# Design review of a helical minibinder against THEM4

## The starting design and its site

The starting design was an 84-residue minibinder that laid two helices across the β-strands and an adjoining loop of the acyl-coenzyme A thioesterase THEM4. All structures and binding effects described here were predicted by computation, not measured in a laboratory.

Target sequence: MSMVEEIGSGLDGLAQLRALMGSGRKPGIMVSLDLDFIEVEAGRAVFAGVPGDHAYNPIGMVHGGYAATLLDSACGCAVHSRLQAGQGYTTLELKVAYHRAVTRDSGLLRAEGRVQTLGRRVAFAEAALTDAQGRLYATATSTLLVFEQAGGPSATSG

Starting design: SRKEIEDEAEQTRENIGMTQGTIREWQRSKASYLQMAEEAKGDEWLHAQLMARAANAQGAIERLQGLLAMLQGDLAELEAMLKQ

Modelled complex:
């Protein structure tokens, strides 16, 4: 059974995310990269992580995918928090701009995502990756498809 | 209601414009990656990385073009409702 099914697919997106955060459960990618989902409000989500050895490429630099994963998660969950019960979403594109190199001295990084606009079929989100001193490491924008998921529980028994 | 249909049409027009703008950004990125890849022919690793970024840009363009077509259809339906 998926995490969403266990938490309650009948809840709206914000309630689902708050229940997930309260459960302490993490999707596999968040475990693998040691990332945490730390804040959520309607239209806003924050992920955080400290880049460890798992995030470095062979020449000792933090992999761009680490930053992108934080930013993508923040964008996606910001949108998720605005969805109604029975809606799903998928990312159509993520554009990342790298402003400052992440190093082992960067410490805790925060990716804050916000909804720019939400229509019936589409959401646009943005996110920024900063450290504890507020230094900007990367920014992202994302376009997400929003759709209605098939049937509720009663539709499956017909 | 007519007001709800008007509001949805306005939101759809905004989303169309943002989608078109995002497509243009990816088209510029793709062109830039392809030019940088041409300049990096002597470095196989860098060339491969730049070509992968161009392919990713093309994928984004195609997905966004699909979204754009759906939004344009939605707008046409909303505008037809407003003419009744």
């Amino acid at each position: 059974m998926s995490m969403v099914e266990e938490i309650g697919s009948g809840l709206d997106g914000l309630a689902q995310l708050r229940a997930l955060m309260g459960s302490g459960r993490k999707p596999g990618i968040m475990v693998s990269l040691d990332l945490d989902f730390i804040e959520v409000e309607a239209g806003r989500a924050v992920f955080a992580g400290v880049p460890g050895d798992h995030a470095y490429n062979p020449i000792g630099m933090v992999h761009g995918g680490y930053a992108a994963t934080l930013l993508d998660s923040a964008c996606g969950c910001a949108v998720h928090s605005r969805l109604q019960a029975g809606q799903g979403y998928t990312t159509l594109e993520l554009k990342v701009a790298y402003h400052r190199a992440v190093t082992r001295d960067s410490g805790l990084l925060r990716a804050e995502g916000r909804v720019q606009t939400l229509g019936r079929r589409v959401a646009f989100a943005e996110a920024a990756l900063t450290d504890a001193q507020g230094r900007l490491y990367a920014t992202a924008t994302s376009t997400l498809l929003v759709f209605e998921q098939a049937g509720g529980p009663s539709a499956t028994s017909g | 209601s007519r007001k709800e249909i008007e509001d949805e049409a306005e939101q759809t027009r905004e989303n169309i414009g943002m989608t078109q703008g995002t497509i243009r950004e990816w088209q510029r990125s793709k062109a830039s990656y392809l030019q940088m890849a041409e300049e990096a022919k002597g470095d196989e690793w860098l060339h491969a990385q730049l070509m992968a970024r161009a392919a990713n840009a093309q994928g984004a363009i195609e997905r966004l073009q699909g979204l754009l077509a759906m939004l344009q259809g939605d707008l046409a339906e909303l505008e037809a409702m407003l003419k009744q």

Along binder helix 1, Glu8 formed a salt bridge with target Arg120, while Gln11, Asn15 and Met18 covered target Thr117, Gly119, Val122 and Phe124. Farther along, Thr22, Trp26 and Ser29 met the target's charged pair, Glu93 and Lys95.

On helix 2, Arg63 hydrogen-bonded to the backbone of target Leu92. Binder Leu64, Leu67 and Leu71 lay across target Glu93, Thr143, Leu92 and Val122, and Asp74 paired with the target's loop residues Arg120 and Arg121.

## The surface around target Val122 and Thr117

The first variant, p.Leu67Val/p.Leu71Gln/p.Asp74Glu, altered both leucines resting on target Val122 and the aspartate that bridged the loop arginines. Under these changes, predicted binding was far worse. No reliable complex emerged. A loss of nonpolar packing is a plausible cause, but the three effects could not be separated.

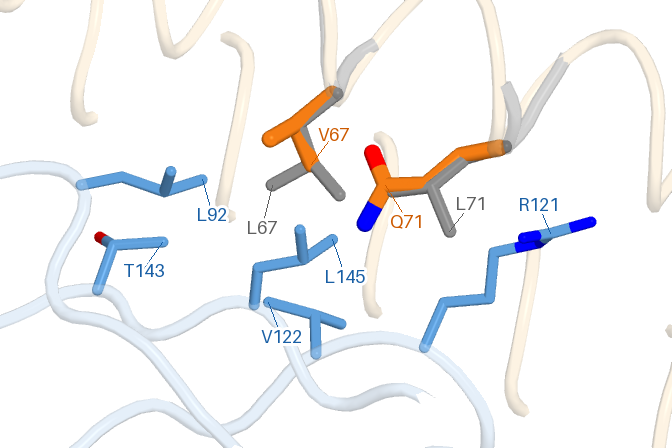
The p.Leu67Val/p.Leu71Gln changes are laid onto the parent pose near target Leu92, Arg121 and Val122, with old side chains gray, new ones orange and target residues blue. Dashes in these pictures mark polar contacts in a single prediction; the text follows the consensus of the predictions, so the two can differ.

The change p.Leu71Ala acted on just one of those leucines against target Val122. Per the model, it appeared to compromise binding severely. The binder had no well-defined placement, which suggests that a methyl group could not fill the space leucine had occupied.

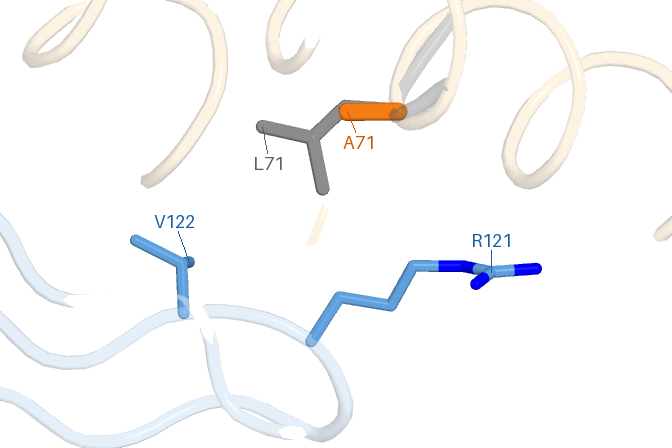
The p.Leu71Ala change is laid onto the parent pose beside target Arg121 and Val122.

On helix 1, p.Gln11Tyr replaced a glutamine that hydrogen-bonded to target Thr117 and leaned against Gly119. In a word, the prediction was worse, and by a wide margin. The model could not settle on a bound arrangement, perhaps because a rigid ring fitted poorly where a flexible amide had approached the loop.

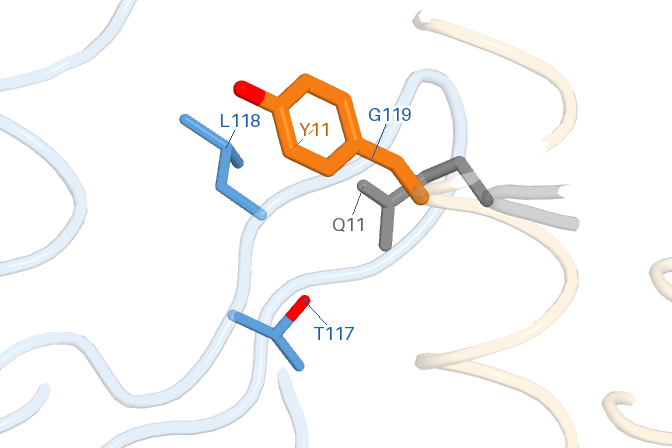
The p.Gln11Tyr change is shown with target Thr117, Leu118 and Gly119.

## Target Lys95 and the arginine loop

In p.Ser29Asp/p.Met70Leu/p.Lys83Ala, the original serine hydrogen-bonded to target Lys95, the methionine grazed target Arg121 and Leu145, and the lysine had no lasting partner. Against the parent sequence, this variant likely won on predicted binding, and all three changes were carried forward. Asp29 formed a salt bridge with target Lys95, while Leu70 stayed peripheral and Ala83 remained out of contact. The new charge pair is the most visible explanation, although no variant tested it alone.

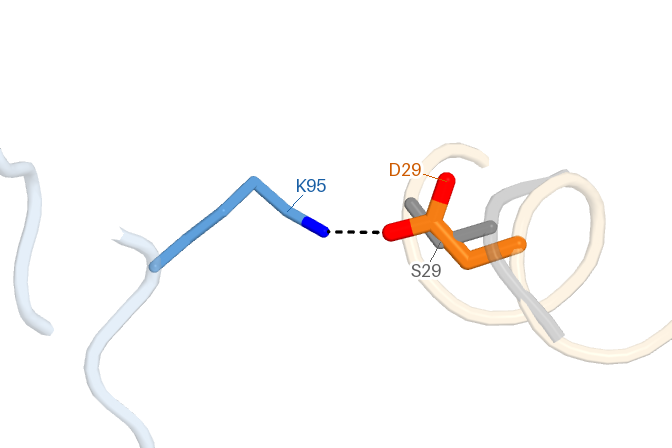
The p.Ser29Asp change is shown with target Lys95.

Next came p.Gln11Ile/p.Ala60Val/p.Asp74Ser. In the new parent sequence, Gln11 only brushed target Thr117 through Gly119, Ala60 skimmed target Leu92 and Glu93, and Asp74 held both loop arginines. The computed consequence for complex formation was a large loss. There was no trustworthy structure to inspect. Serine could not have kept the salt bridges, but the two β-branched replacements might also have strained the helices.

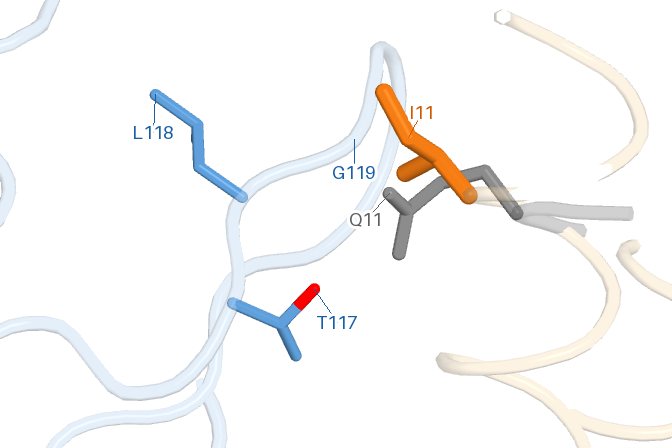
The p.Gln11Ile change is shown near target Thr117, Leu118 and Gly119.

The change p.Glu25Ser shortened a glutamate that scarcely reached target Lys95. Once it was introduced, the modelled interaction persisted about unaltered, and the parent sequence was kept. Ser25 hydrogen-bonded to the lysine, possibly trading a loose charge attraction for an exposed bond of similar worth.

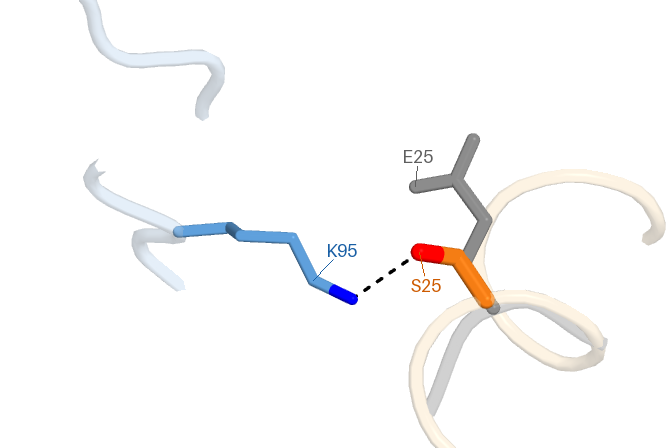
The p.Glu25Ser change is shown beside target Lys95.

The variant p.Glu25Asp/p.Leu67Val/p.Leu70Phe changed that same glutamate, the leucine seated on target Leu92 and Val122, and the leucine skirting target Arg121 and Leu145. Under this combination, expected binding was much worse. Val67 kept Val122 but lost Leu92, and neither Asp25 nor Phe70 made more than glancing contact. Packing also disappeared between binder Thr22 and target Glu93, and between binder Arg63 and target Leu92. Both variants containing Val67 fared badly, which casts suspicion on the shorter side chain without isolating it.

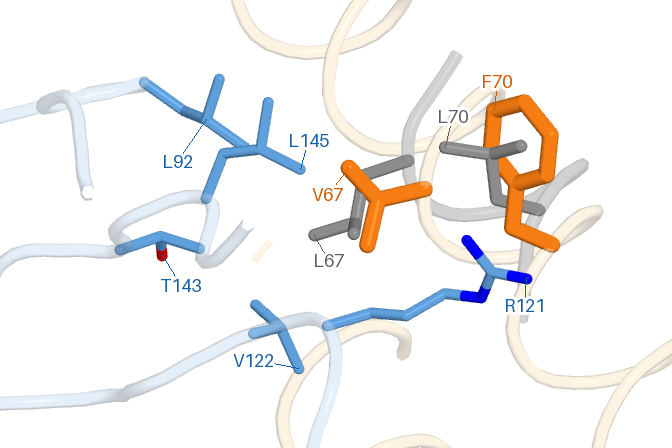
The p.Leu67Val/p.Leu70Phe changes are shown among target Leu92, Arg121, Val122 and Leu145.

## The charged ends of the site and beyond

The change p.Gln49Asp fell on a helix 2 residue with no persistent target contact. According to the prediction, it appeared to boost binding greatly, and it joined the parent sequence. Asp49 did not engage the target either, so contacts do not explain the result. An effect on the binder's fold or overall charge is possible.

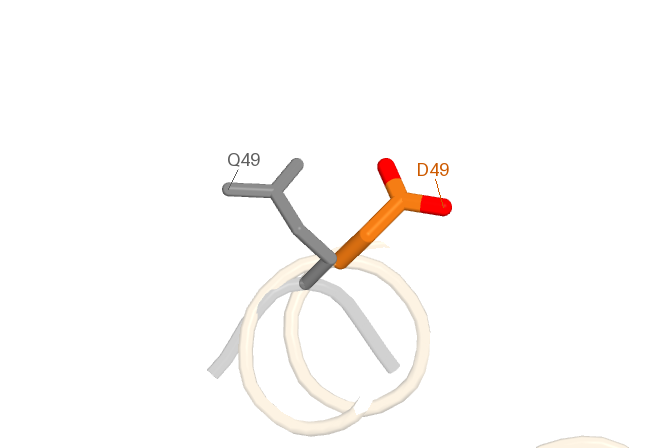
The p.Gln49Asp change is shown with no target residue near enough to draw.

The variant p.Glu14Leu/p.Trp26Ile/p.Asp74Tyr spanned the site. Binder Glu14 had grazed target Thr117, Trp26 had covered target Glu93 and Lys95 while hydrogen-bonding to the former, and Asp74 had paired with the loop arginines. Put briefly, the predicted result was far worse. Leu14 made no regular contact, Ile26 kept only the packing against Glu93, and binder Thr22 lost its hold on that residue. Tyr74 lay against both arginines and hydrogen-bonded to Arg120, but formed no salt bridge. Weakened polar anchoring at either end could account for the decline.

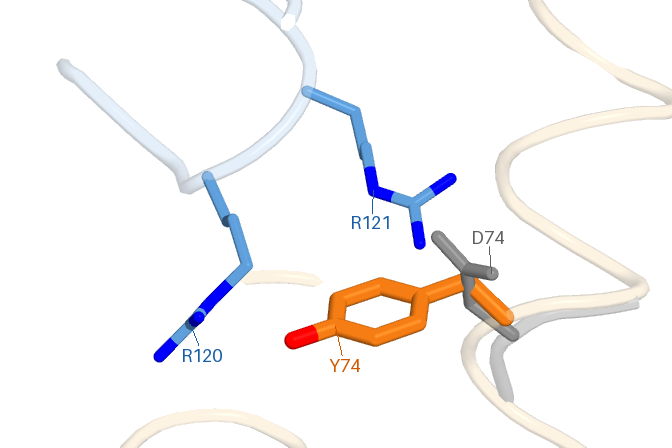
The p.Asp74Tyr change is shown with target Arg120 and Arg121.

The change p.Glu8Met removed the helix 1 salt bridge to target Arg120. Against the parent sequence, it likely tied on modelled binding, and it was not retained. Met8 found no stable partner, and binder Asn15 lost a contact it had by then made with target Phe124. The bridge seemed dispensable, perhaps because Asp74 also paired with Arg120.

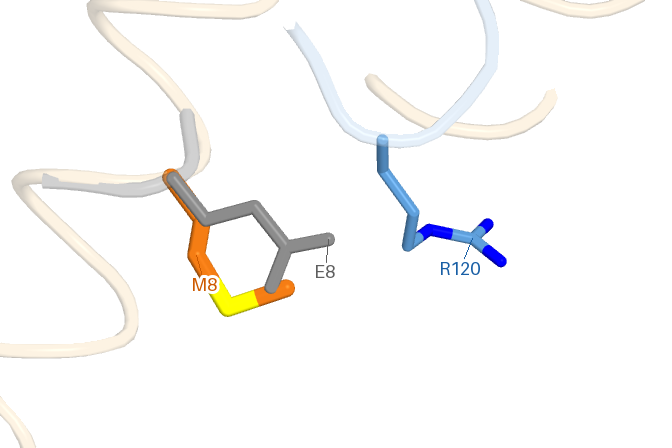
The p.Glu8Met change is shown near target Arg120.

## The strands beneath helix 2

With p.Leu71Phe, an aromatic ring replaced the leucine that now rested on target Arg121 and Val122. The predicted effect on complex formation was a heavy loss. No dependable binding geometry was found. Taken with the alanine result, this suggests that the position required leucine's size and shape as well as its nonpolar character.

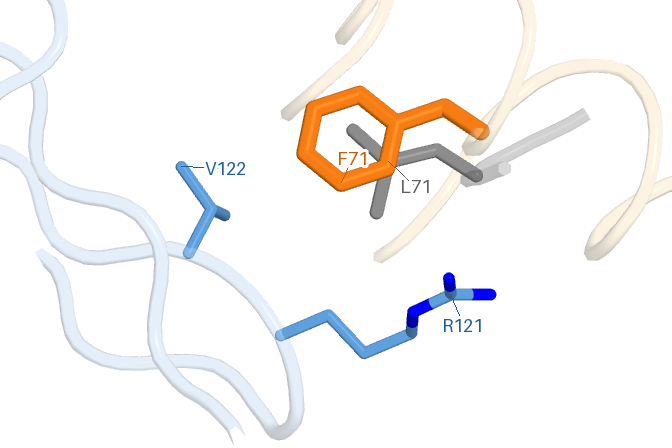
The p.Leu71Phe change is shown beside target Arg121 and Val122.

The change p.Arg63Met replaced an arginine that lay against target Leu92 and hydrogen-bonded to its backbone. Once it was introduced, the computed interaction weakened. Met63 preserved the packing but could not donate the bond. Binder Gln11, Glu14 and Asn15 gained contacts around target Thr117 and Leu118, while Asn15 left target Phe124 and both Thr22 and Leu64 left target Glu93. The backbone bond may therefore have helped keep the helices in register.

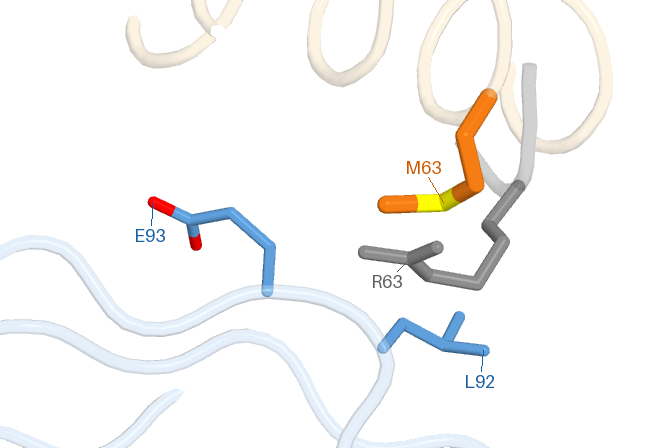
The p.Arg63Met change is shown with target Leu92 and Glu93.

## The strands beneath helix 1

In p.Thr19Val, the original threonine made only faint contact with target Phe124. In a word, the prediction was neutral, and the parent sequence stood. Val19 settled against Phe124 as binder Asn15 lost it, so one contact may simply have replaced another.

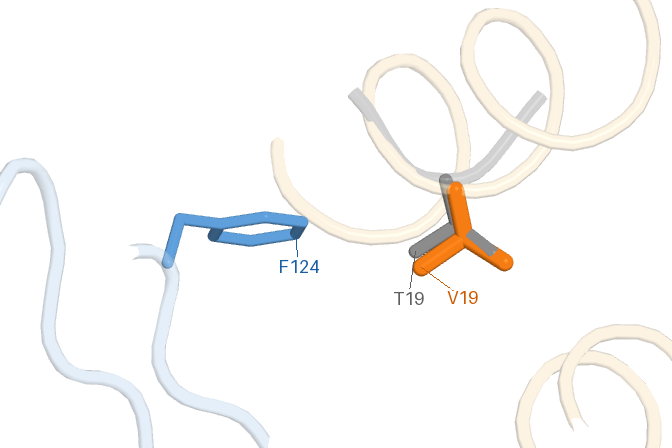
The p.Thr19Val change is shown beside target Phe124.

The change p.Trp26Phe replaced the indole that covered target Glu93 and Lys95 and hydrogen-bonded to Glu93. Against the parent sequence, it likely lost on predicted binding, and by a large margin. Phe26 still contacted both residues but lacked the hydrogen bond, as Ile26 had. The indole NH probably mattered, although tryptophan's broader surface may also have contributed.

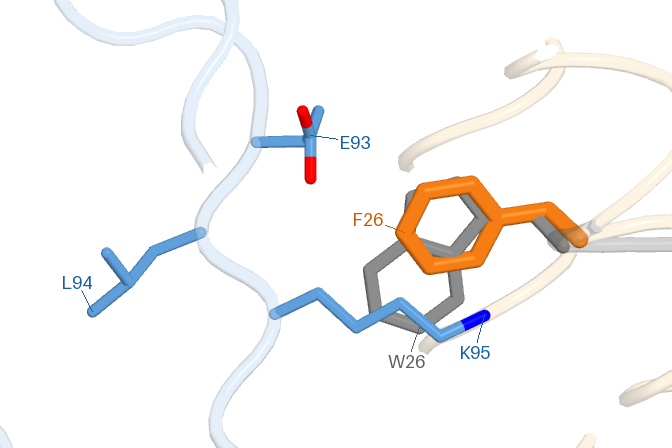
The p.Trp26Phe change is shown with target Glu93, Leu94 and Lys95.

The change p.Asn15His altered an asparagine lying against target Val122 and Phe124. Its modelled consequence for complex formation was a gain, and it was kept. His15 retained both contacts and added a hydrogen bond to target Thr117, while binder Gln11 gained one to the backbone of target Leu118. The imidazole plausibly suited this mixed surface by offering a flat face for packing and a polar edge for bonding.

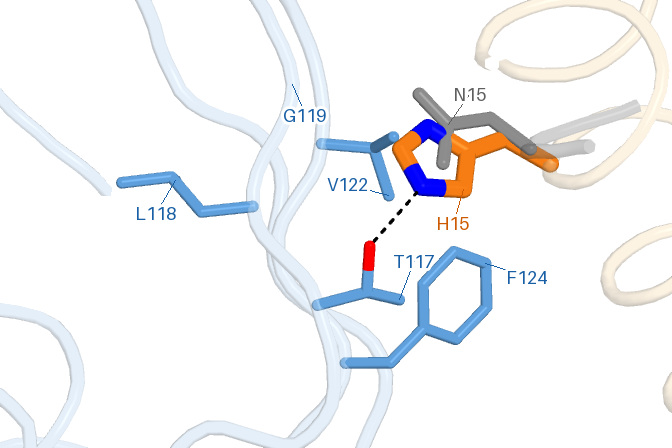
The p.Asn15His change is shown among target Thr117, Leu118, Val122 and Phe124.

## The whole interface

The best design carried p.Asn15His/p.Ser29Asp/p.Gln49Asp/p.Met70Leu/p.Lys83Ala. It ranked far above the start in predicted binding, and its interface was modelled with confidence.

Final design: SRKEIEDEAEQTREHIGMTQGTIREWQRDKASYLQMAEEAKGDEWLHADLMARAANAQGAIERLQGLLALLQGDLAELEAMLAQ

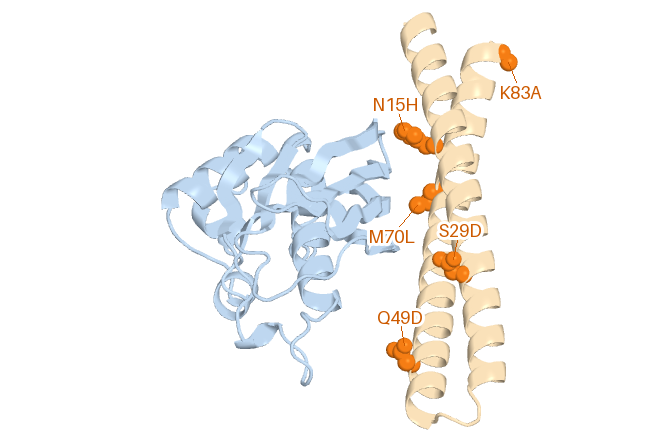
The final complex is shown with the target pale blue, the binder pale orange and the side chains that differ from the start as orange spheres.

The predictions favored a closely fitted nonpolar strip flanked by polar anchors. On binder helix 2, that meant leucine at 71 beside target Arg121 and Val122, and arginine at 63 to bond with the backbone of target Leu92. Leucine at 67 and aspartate at 74 also looked important, though they were changed only in combinations.

On helix 1, the predictions favored tryptophan at 26 for target Glu93, histidine at 15 between target Thr117 and Phe124, glutamine at 11 by the loop, and probably aspartate at 29 opposite target Lys95. Binder Met18, Thr22 and Leu64 supplied packing but were never varied. Away from the interface, aspartate at 49 was strongly preferred for reasons that remained unclear.

Binder positions 8, 19 and 25 each tolerated the one replacement tried. The changes to avoid, on these predictions, were shrinking or enlarging Leu71, placing a bulky ring at position 11, and giving up the hydrogen-bond donors at 26 and 63, even when the replacement still touched the same target residues.